The target is an OmpH family outer membrane protein from Pyramidobacter. Its binding site is mostly helical, with a short stretch of strand and loop, and mixes leucines and valines with charged and polar side chains.

Target sequence: MKRLMQAAVLFLTFAMSAAASATEIAVVDTEKLLVQSEPGKLGRAHLEAVQKVLQKGYNDLRALYRGQENTAEAQNAIAQGQAALERQMEVERAAVTSVLQSELMASVETWRKKNPKFHAVMARQLLLDAAPRLDVTDAVLKEMNRRRPKFAALPTVTVKKPEVPAKAEQASAEAK

The binder is a three-helix miniprotein of 63 residues, starting as: MKMDKKFKRLMDKALLLGDKEEFQKFFKRYKEEFKERLESGEASEEDAKAFYRTFMRYAFTLR

Backbone model:
Amino acid sequence: MKRLMQAAVLFLTFAMSAAASATEIAVVDTEKLLVQSEPGKLGRAHLEAVQKVLQKGYNDLRALYRGQENTAEAQNAIAQGQAALERQMEVERAAVTSVLQSELMASVETWRKKNPKFHAVMARQLLLDAAPRLDVTDAVLKEMNRRRPKFAALPTVTVKKPEVPAKAEQASAEAK
Amino acid sequence: MKMDKKFKRLMDKALLLGDKEEFQKFFKRYKEEFKERLESGEASEEDAKAFYRTFMRYAFTLR
Repeated sequence: MKRLMQAAVLFLTFAMSAAASATEIAVVDTEKLLVQSEPGKLGRAHLEAVQKVLQKGYNDLRALYRGQENTAEAQNAIAQGQAALERQMEVERAAVTSVLQSELMASVETWRKKNPKFHAVMARQLLLDAAPRLDVTDAVLKEMNRRRPKFAALPTVTVKKPEVPAKAEQASAEAK
Repeated sequence: MKMDKKFKRLMDKALLLGDKEEFQKFFKRYKEEFKERLESGEASEEDAKAFYRTFMRYAFTLR
């Protein structure tokens, strides 16, 4: 019992001294991590492919109404289709962002566990300023570059000329 | 918030059309407007969360 009490006192004293001297917050530039990392490059390439598919869908929609661009029917159909394609782009971006956020969070966690004096990591974009020595972006980038995430299949876009309700149904089906 | 919705619409349209320069213009302006609100003390905690979510969705599309 005396040895256990002495060990407990020593651990408590040591822990308080370590806490007083070792608590820091690290900073990462999440834009650099997303732009320059291998997962970020893969995510960007995927969204570029998605953009090409959706842009072709927009061009096909406009082609259906070639020669009719000044009618109310054409203007309404094109506006509704454009809005649906913009929503689909947002859905696809959100899906890729979710994957990249998971990879970023896992990379930050892996780095922080190797560097236990840092108890938290903050995004630089939410700070007014930070000392350069707290910036661990390049170290986290190395962790992130070990990852090769997969992304969902590319969307398909089918455009047909009929009714406003059909276009709403078509846009909903394309979001799948 | 109104700022996020406005910029999201402008950026999504630019991205749909493949206009990288126009996207960059709006993304840069969006970041600047948020920073101005931080510096003036006008950004709430909810504003910061909304900004970070939106920022994350667009930050990697550049280049």

Every structure and every effect on binding described here comes from computation, with an interface score standing in for experiment. Each variant is built on the current lead and compared with it, beginning with the starting design.

What happens when the binder takes L16S, E39Y and F55R together? The variant ranks far lower, and no reliable pose emerges. In the current lead, L16 on helix 1 rests against target L54 and L85, F55 on helix 3 meets target E31 and Q125, and E39 on helix 2 only grazes target L128. Small, polar serine may forfeit the leucine packing, but the three effects cannot be separated.

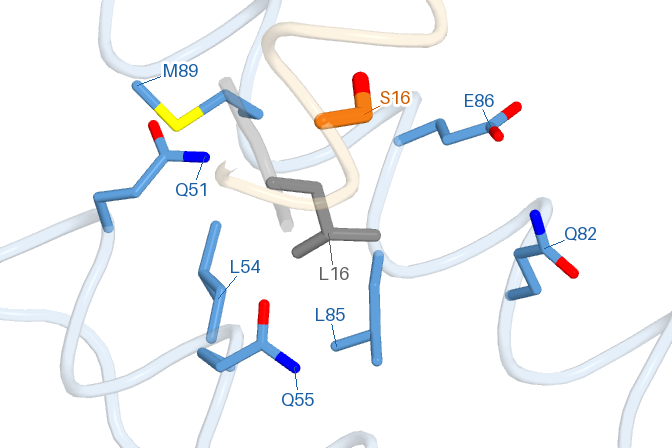
L16S near target Q51, L54 and L85, with the old side chain gray, the new one orange and target residues blue. Throughout, dashed lines are the polar contacts of just the one model drawn; some don't hold up in repeat predictions, and the text doesn't count them.

What does F60P do to helix 3? It is predicted to weaken binding, and the binder's placement becomes uncertain. The F60 ring lies among target L34, G43, R44, L47, V96, T97 and L100, a largely hydrophobic pocket. Proline offers much less surface and lacks the amide hydrogen used in helical bonding, and either could matter here.

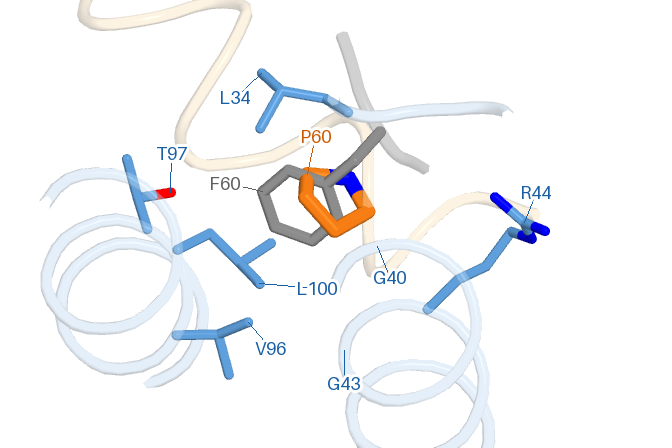
F60P laid onto the current lead's pose, among target L34, R44, V96 and L100.

How about D12E, which adds one methylene on helix 1? This variant is expected to be a weaker binder, with no dependable pose. Binder D12 sits close to the likewise negative target E90. A longer acid might aggravate that repulsion, though this is only an inference.

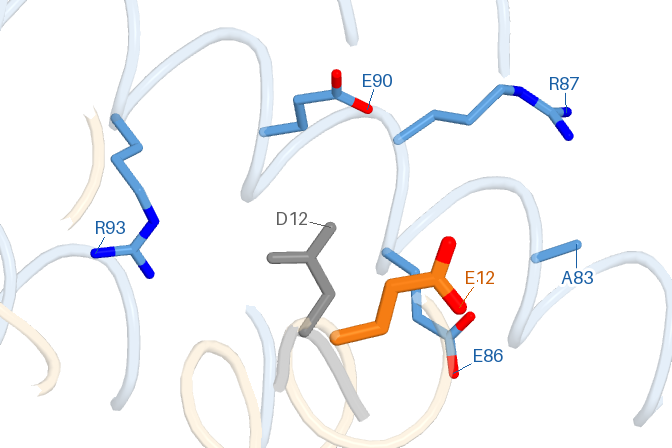
D12E laid onto the current lead's pose, beside target E86, E90 and R93.

What if F55S trades a ring on helix 3 for a hydroxyl? The ranking hardly moves. Serine gives up the packing against target E31 and Q125, while binder M56 picks up target T30. A ring lying on such polar neighbors apparently contributes little, and the current lead stays.

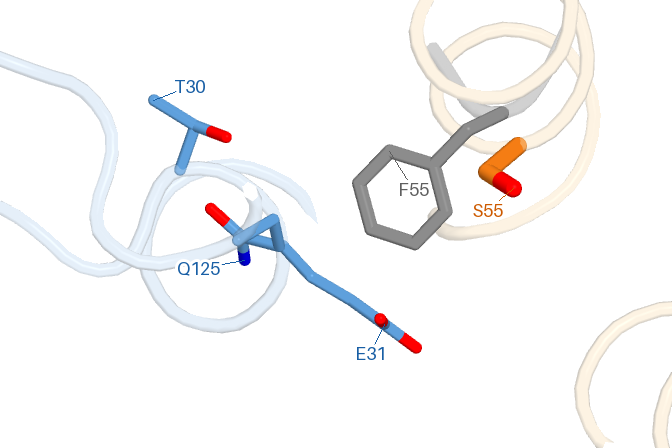
F55S beside target T30, E31 and Q125.

Where do F34L, Y52H and T61Y together leave the binder? It is inferior by the score and cannot be placed with confidence. In the current lead, F34 brushes target Q125 and L126, T61 brushes target R44, L47 and R93, and Y52 on helix 3 sits against target A123. Smaller histidine may cover that alanine less well, but any of the mutations could be responsible.

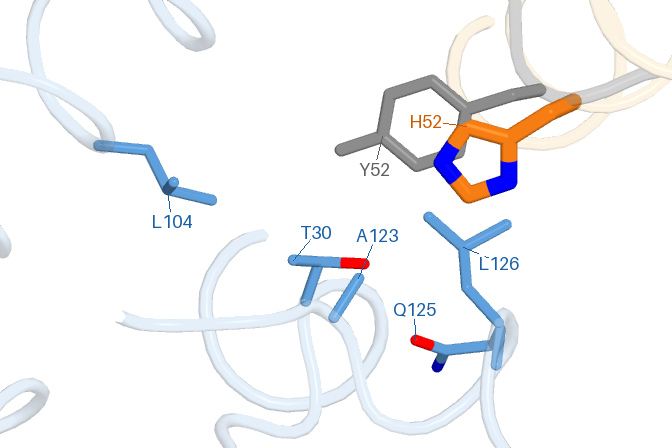
Y52H near target T30, A123, Q125 and L126.

What comes of adding a charge to helix 1 with L15E? Predicted binding is about the same. The leucine only skims the target, whereas glutamate lies against target M89 and forms a salt bridge with target R93. Meanwhile, binder R57 loses its packing on that same arginine. The changes may cancel, and the mutation is not kept.

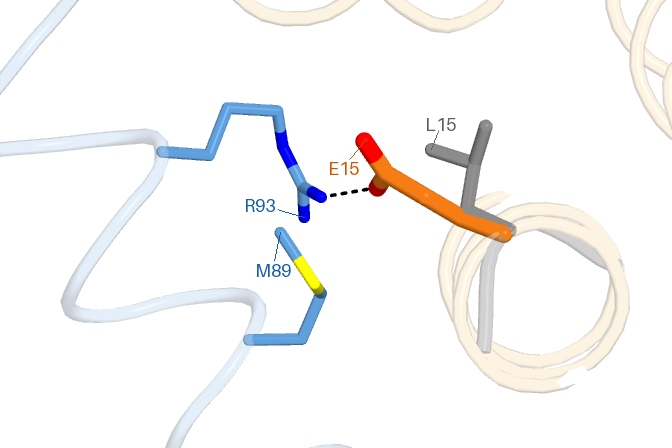
L15E with target M89 and R93.

How does F60P fare in the company of L17K and Y52L? The variant ranks about level with the current lead, which stays. Binder P60 retains only target T97 and L100, and K17 loses the backbone hydrogen bond to target Q55 and the contact with target Y58. However, binder L52 and L38 both gain target L126, and binder F51 gains target Q125. This added packing may offset the smaller residue at position 60, whose cost seems to depend on context.

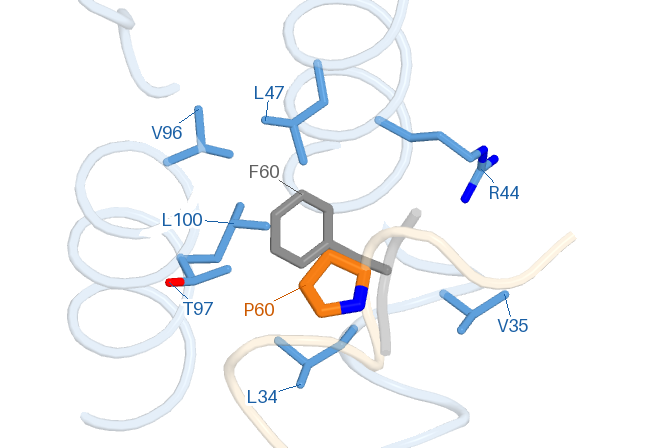
F60P among target L34, L47, T97 and L100.

Does A59V, a slightly larger side chain on helix 3, change anything? By the score, very little. Valine keeps target E31 and reaches target L34, but the neighboring binder F60 loses its contact with target G43 and its backbone hydrogen bond to target R44. The gain appears to be paid for next door, and alanine remains.

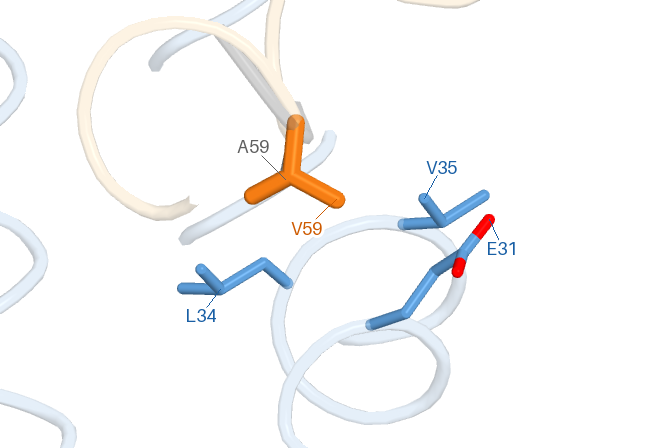
A59V beside target E31, L34 and V35.

What follows when R57K swaps one positive residue for another on helix 3? The variant is expected to bind about as well, and is not adopted. Lysine preserves the packing against target R93 and T97 but drops the salt bridge to target E90, suggesting that this bridge is worth little.

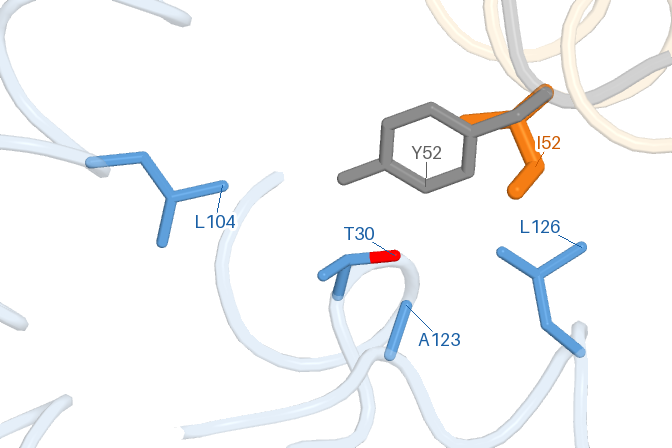
R57K near target E90, R93 and T97.

And M56F, one position earlier? The variant is predicted to bind more tightly and becomes the current lead. Methionine rests on target L34 alone, whereas phenylalanine also reaches target T30, T97, L100, Q101 and L104. The broad, rigid ring probably fills a leucine-lined hollow that the slender chain leaves partly empty. Nearby, binder Y52 gains a hydrogen bond to target T30.

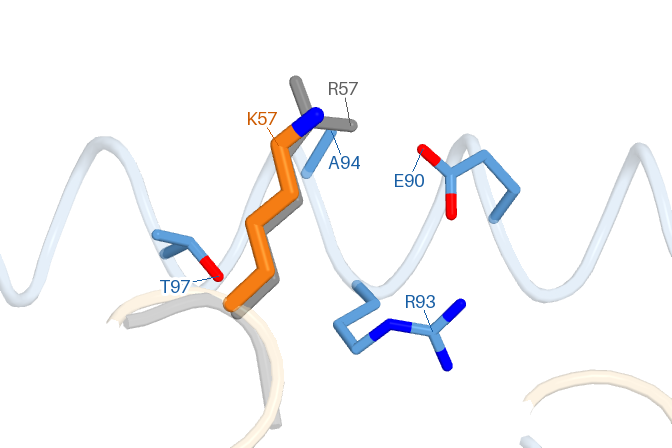
R57K near target E90, R93 and T97.



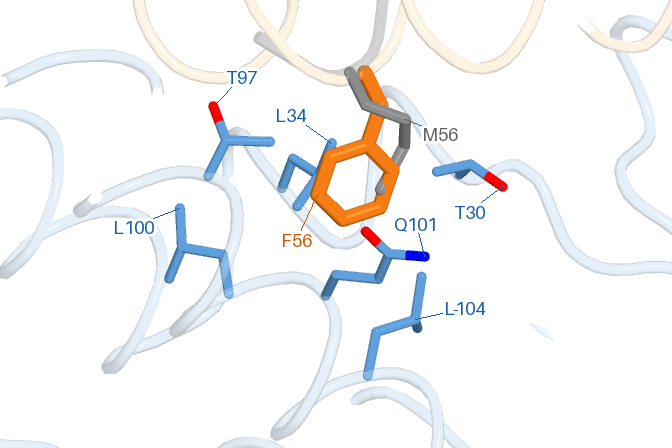
M56F among target T30, L34, L100 and L104.

With F56 in place, what do L16K, L17G and E39Q bring? They give a far lower ranking and no trustworthy pose. In the current lead, L16 leans on target E86, while L17 and E39 make only glancing contact with target Q55 and L128, respectively. Losing adjacent leucines strips nonpolar surface from helix 1, and glycine may loosen the helix, but this variant isolates neither effect.

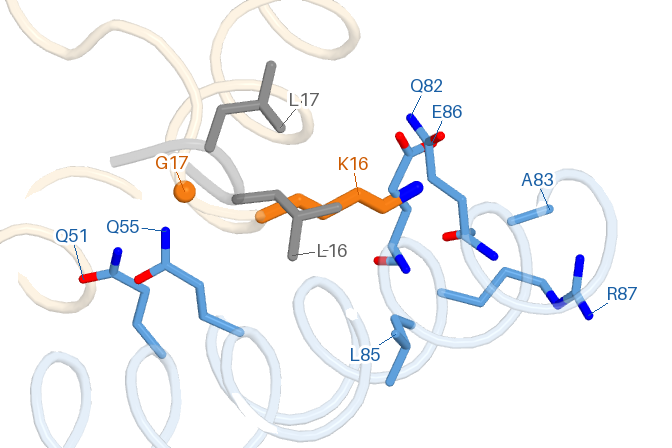
L16K and L17G laid onto the current lead's pose, near target Q51, Q55, L85 and E86.

What about another aromatic residue on helix 3, through R57W? A much weaker binder is expected, and its position on the target is unresolved. Binder R57 runs along target R93, A94 and T97. Since flexible lysine is tolerated here, the bulky, rigid indole may simply fit this helical surface poorly.

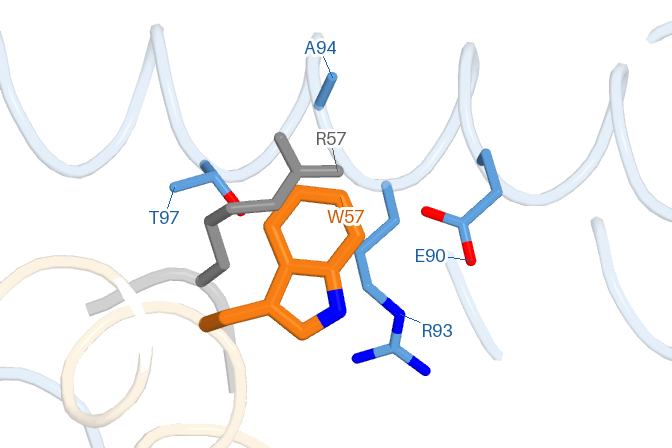
R57W beside target R93, A94 and T97.

How does the binder respond to F51M, also on helix 3? It ranks higher, and this variant becomes the current lead. The phenylalanine scarcely reaches target Q125 and L126, and methionine has no lasting target contact. Elsewhere, binder L15 gains target Q51 and Q55, binder Y52 gains target Q125, and helix 2 loses contacts with target L127 and L128. The effect may be indirect, as the contacts at position 51 do not explain it.

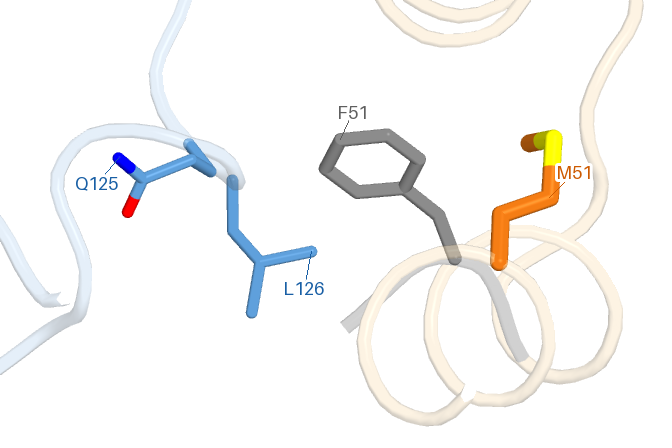
F51M near target Q125 and L126.

What results from combining F55L, R57E and R63G? The variant is predicted to bind much more tightly, and all three mutations pass into the current lead. At binder position 57, a salt bridge to target E90 gives way to one with target R93, along with a backbone hydrogen bond to target T97. At the binder's tail, glycine removes a positive charge from beside target R44, while giving up packing there and on target V35. Binder L55 lets go of target E31 and Q125. A better charge match with the target's arginines is a plausible reason, although no single mutation can claim the gain.

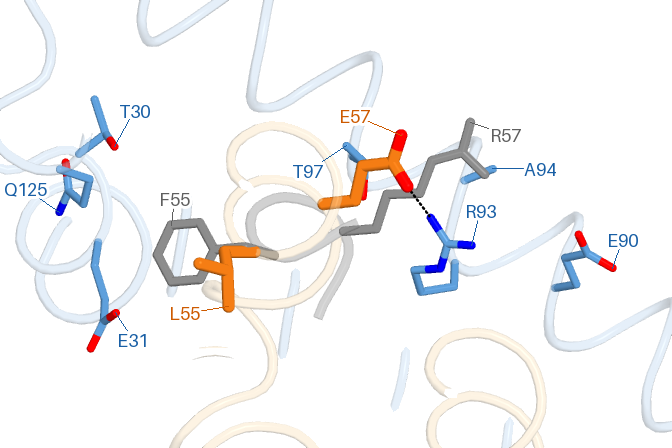
R57E and F55L with target E31, E90, R93, T97 and Q125.

How does D12E behave on this background? It is far inferior by the score. Both acids touch target E90 and form a salt bridge with target R93, and glutamate also reaches target M89. Along helix 1, however, binder K13 loses target E86, binder L15 loses target M89, and the backbone hydrogen bond to target Q51 passes from binder L16 to L15. The extra length may shift the helix, though these contacts do not fully explain so large a drop.

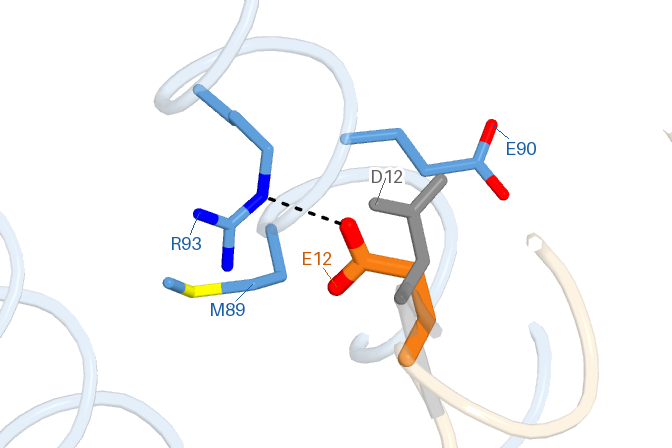
D12E beside target M89, E90 and R93.

What does L16K do on its own? Binding is predicted to be much weaker, with no convincing pose. In the current lead, L16 nestles among target L54, L85, E86 and M89 and makes a backbone hydrogen bond to target Q51. Despite the nearby glutamate, this patch is largely nonpolar, so burying a lysine's charge there is probably costly.

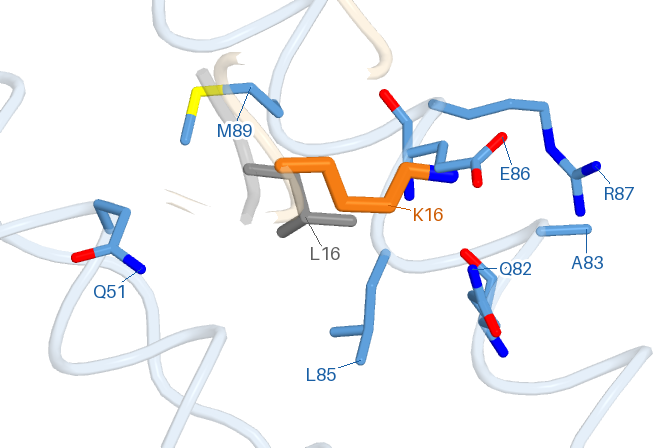
L16K laid onto the current lead's pose, among target Q51, L85, E86 and M89.

The best design overall carries F51M, F55L, M56F, R57E and R63G. It ranks far higher than the start, and its interface is predicted with confidence.

Final sequence: MKMDKKFKRLMDKALLLGDKEEFQKFFKRYKEEFKERLESGEASEEDAKAMYRTLFEYAFTLG

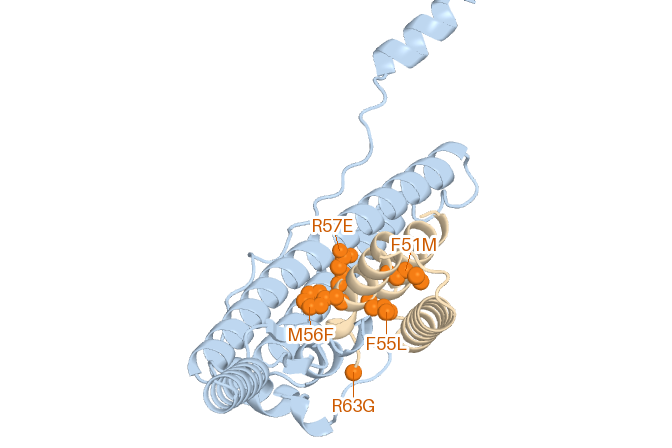
The final complex, with the target pale blue, the binder pale orange and side chains that differ from the start as orange spheres.

What, then, does this target want from a binder? The predictions favor aromatic rings at binder positions 56 and 60, set into the hydrophobic surface around target L34 and L100, and a leucine at 16 against target L54, L85 and M89. Binder Y52, F34 and L38 cover the strand and loop around target L126. Methionine is preferred to phenylalanine at 51 without steady contact, and position 55 needs no ring.

For charge, the predictions favor a short aspartate at binder position 12 and a glutamate at 57, both facing target R93, with no arginine at 63 beside target R44, although the support for 57 and 63 comes from a combined variant. They argue against lysine at 16, the longer acid at 12, tryptophan at 57, and proline at 60 without compensating contacts elsewhere.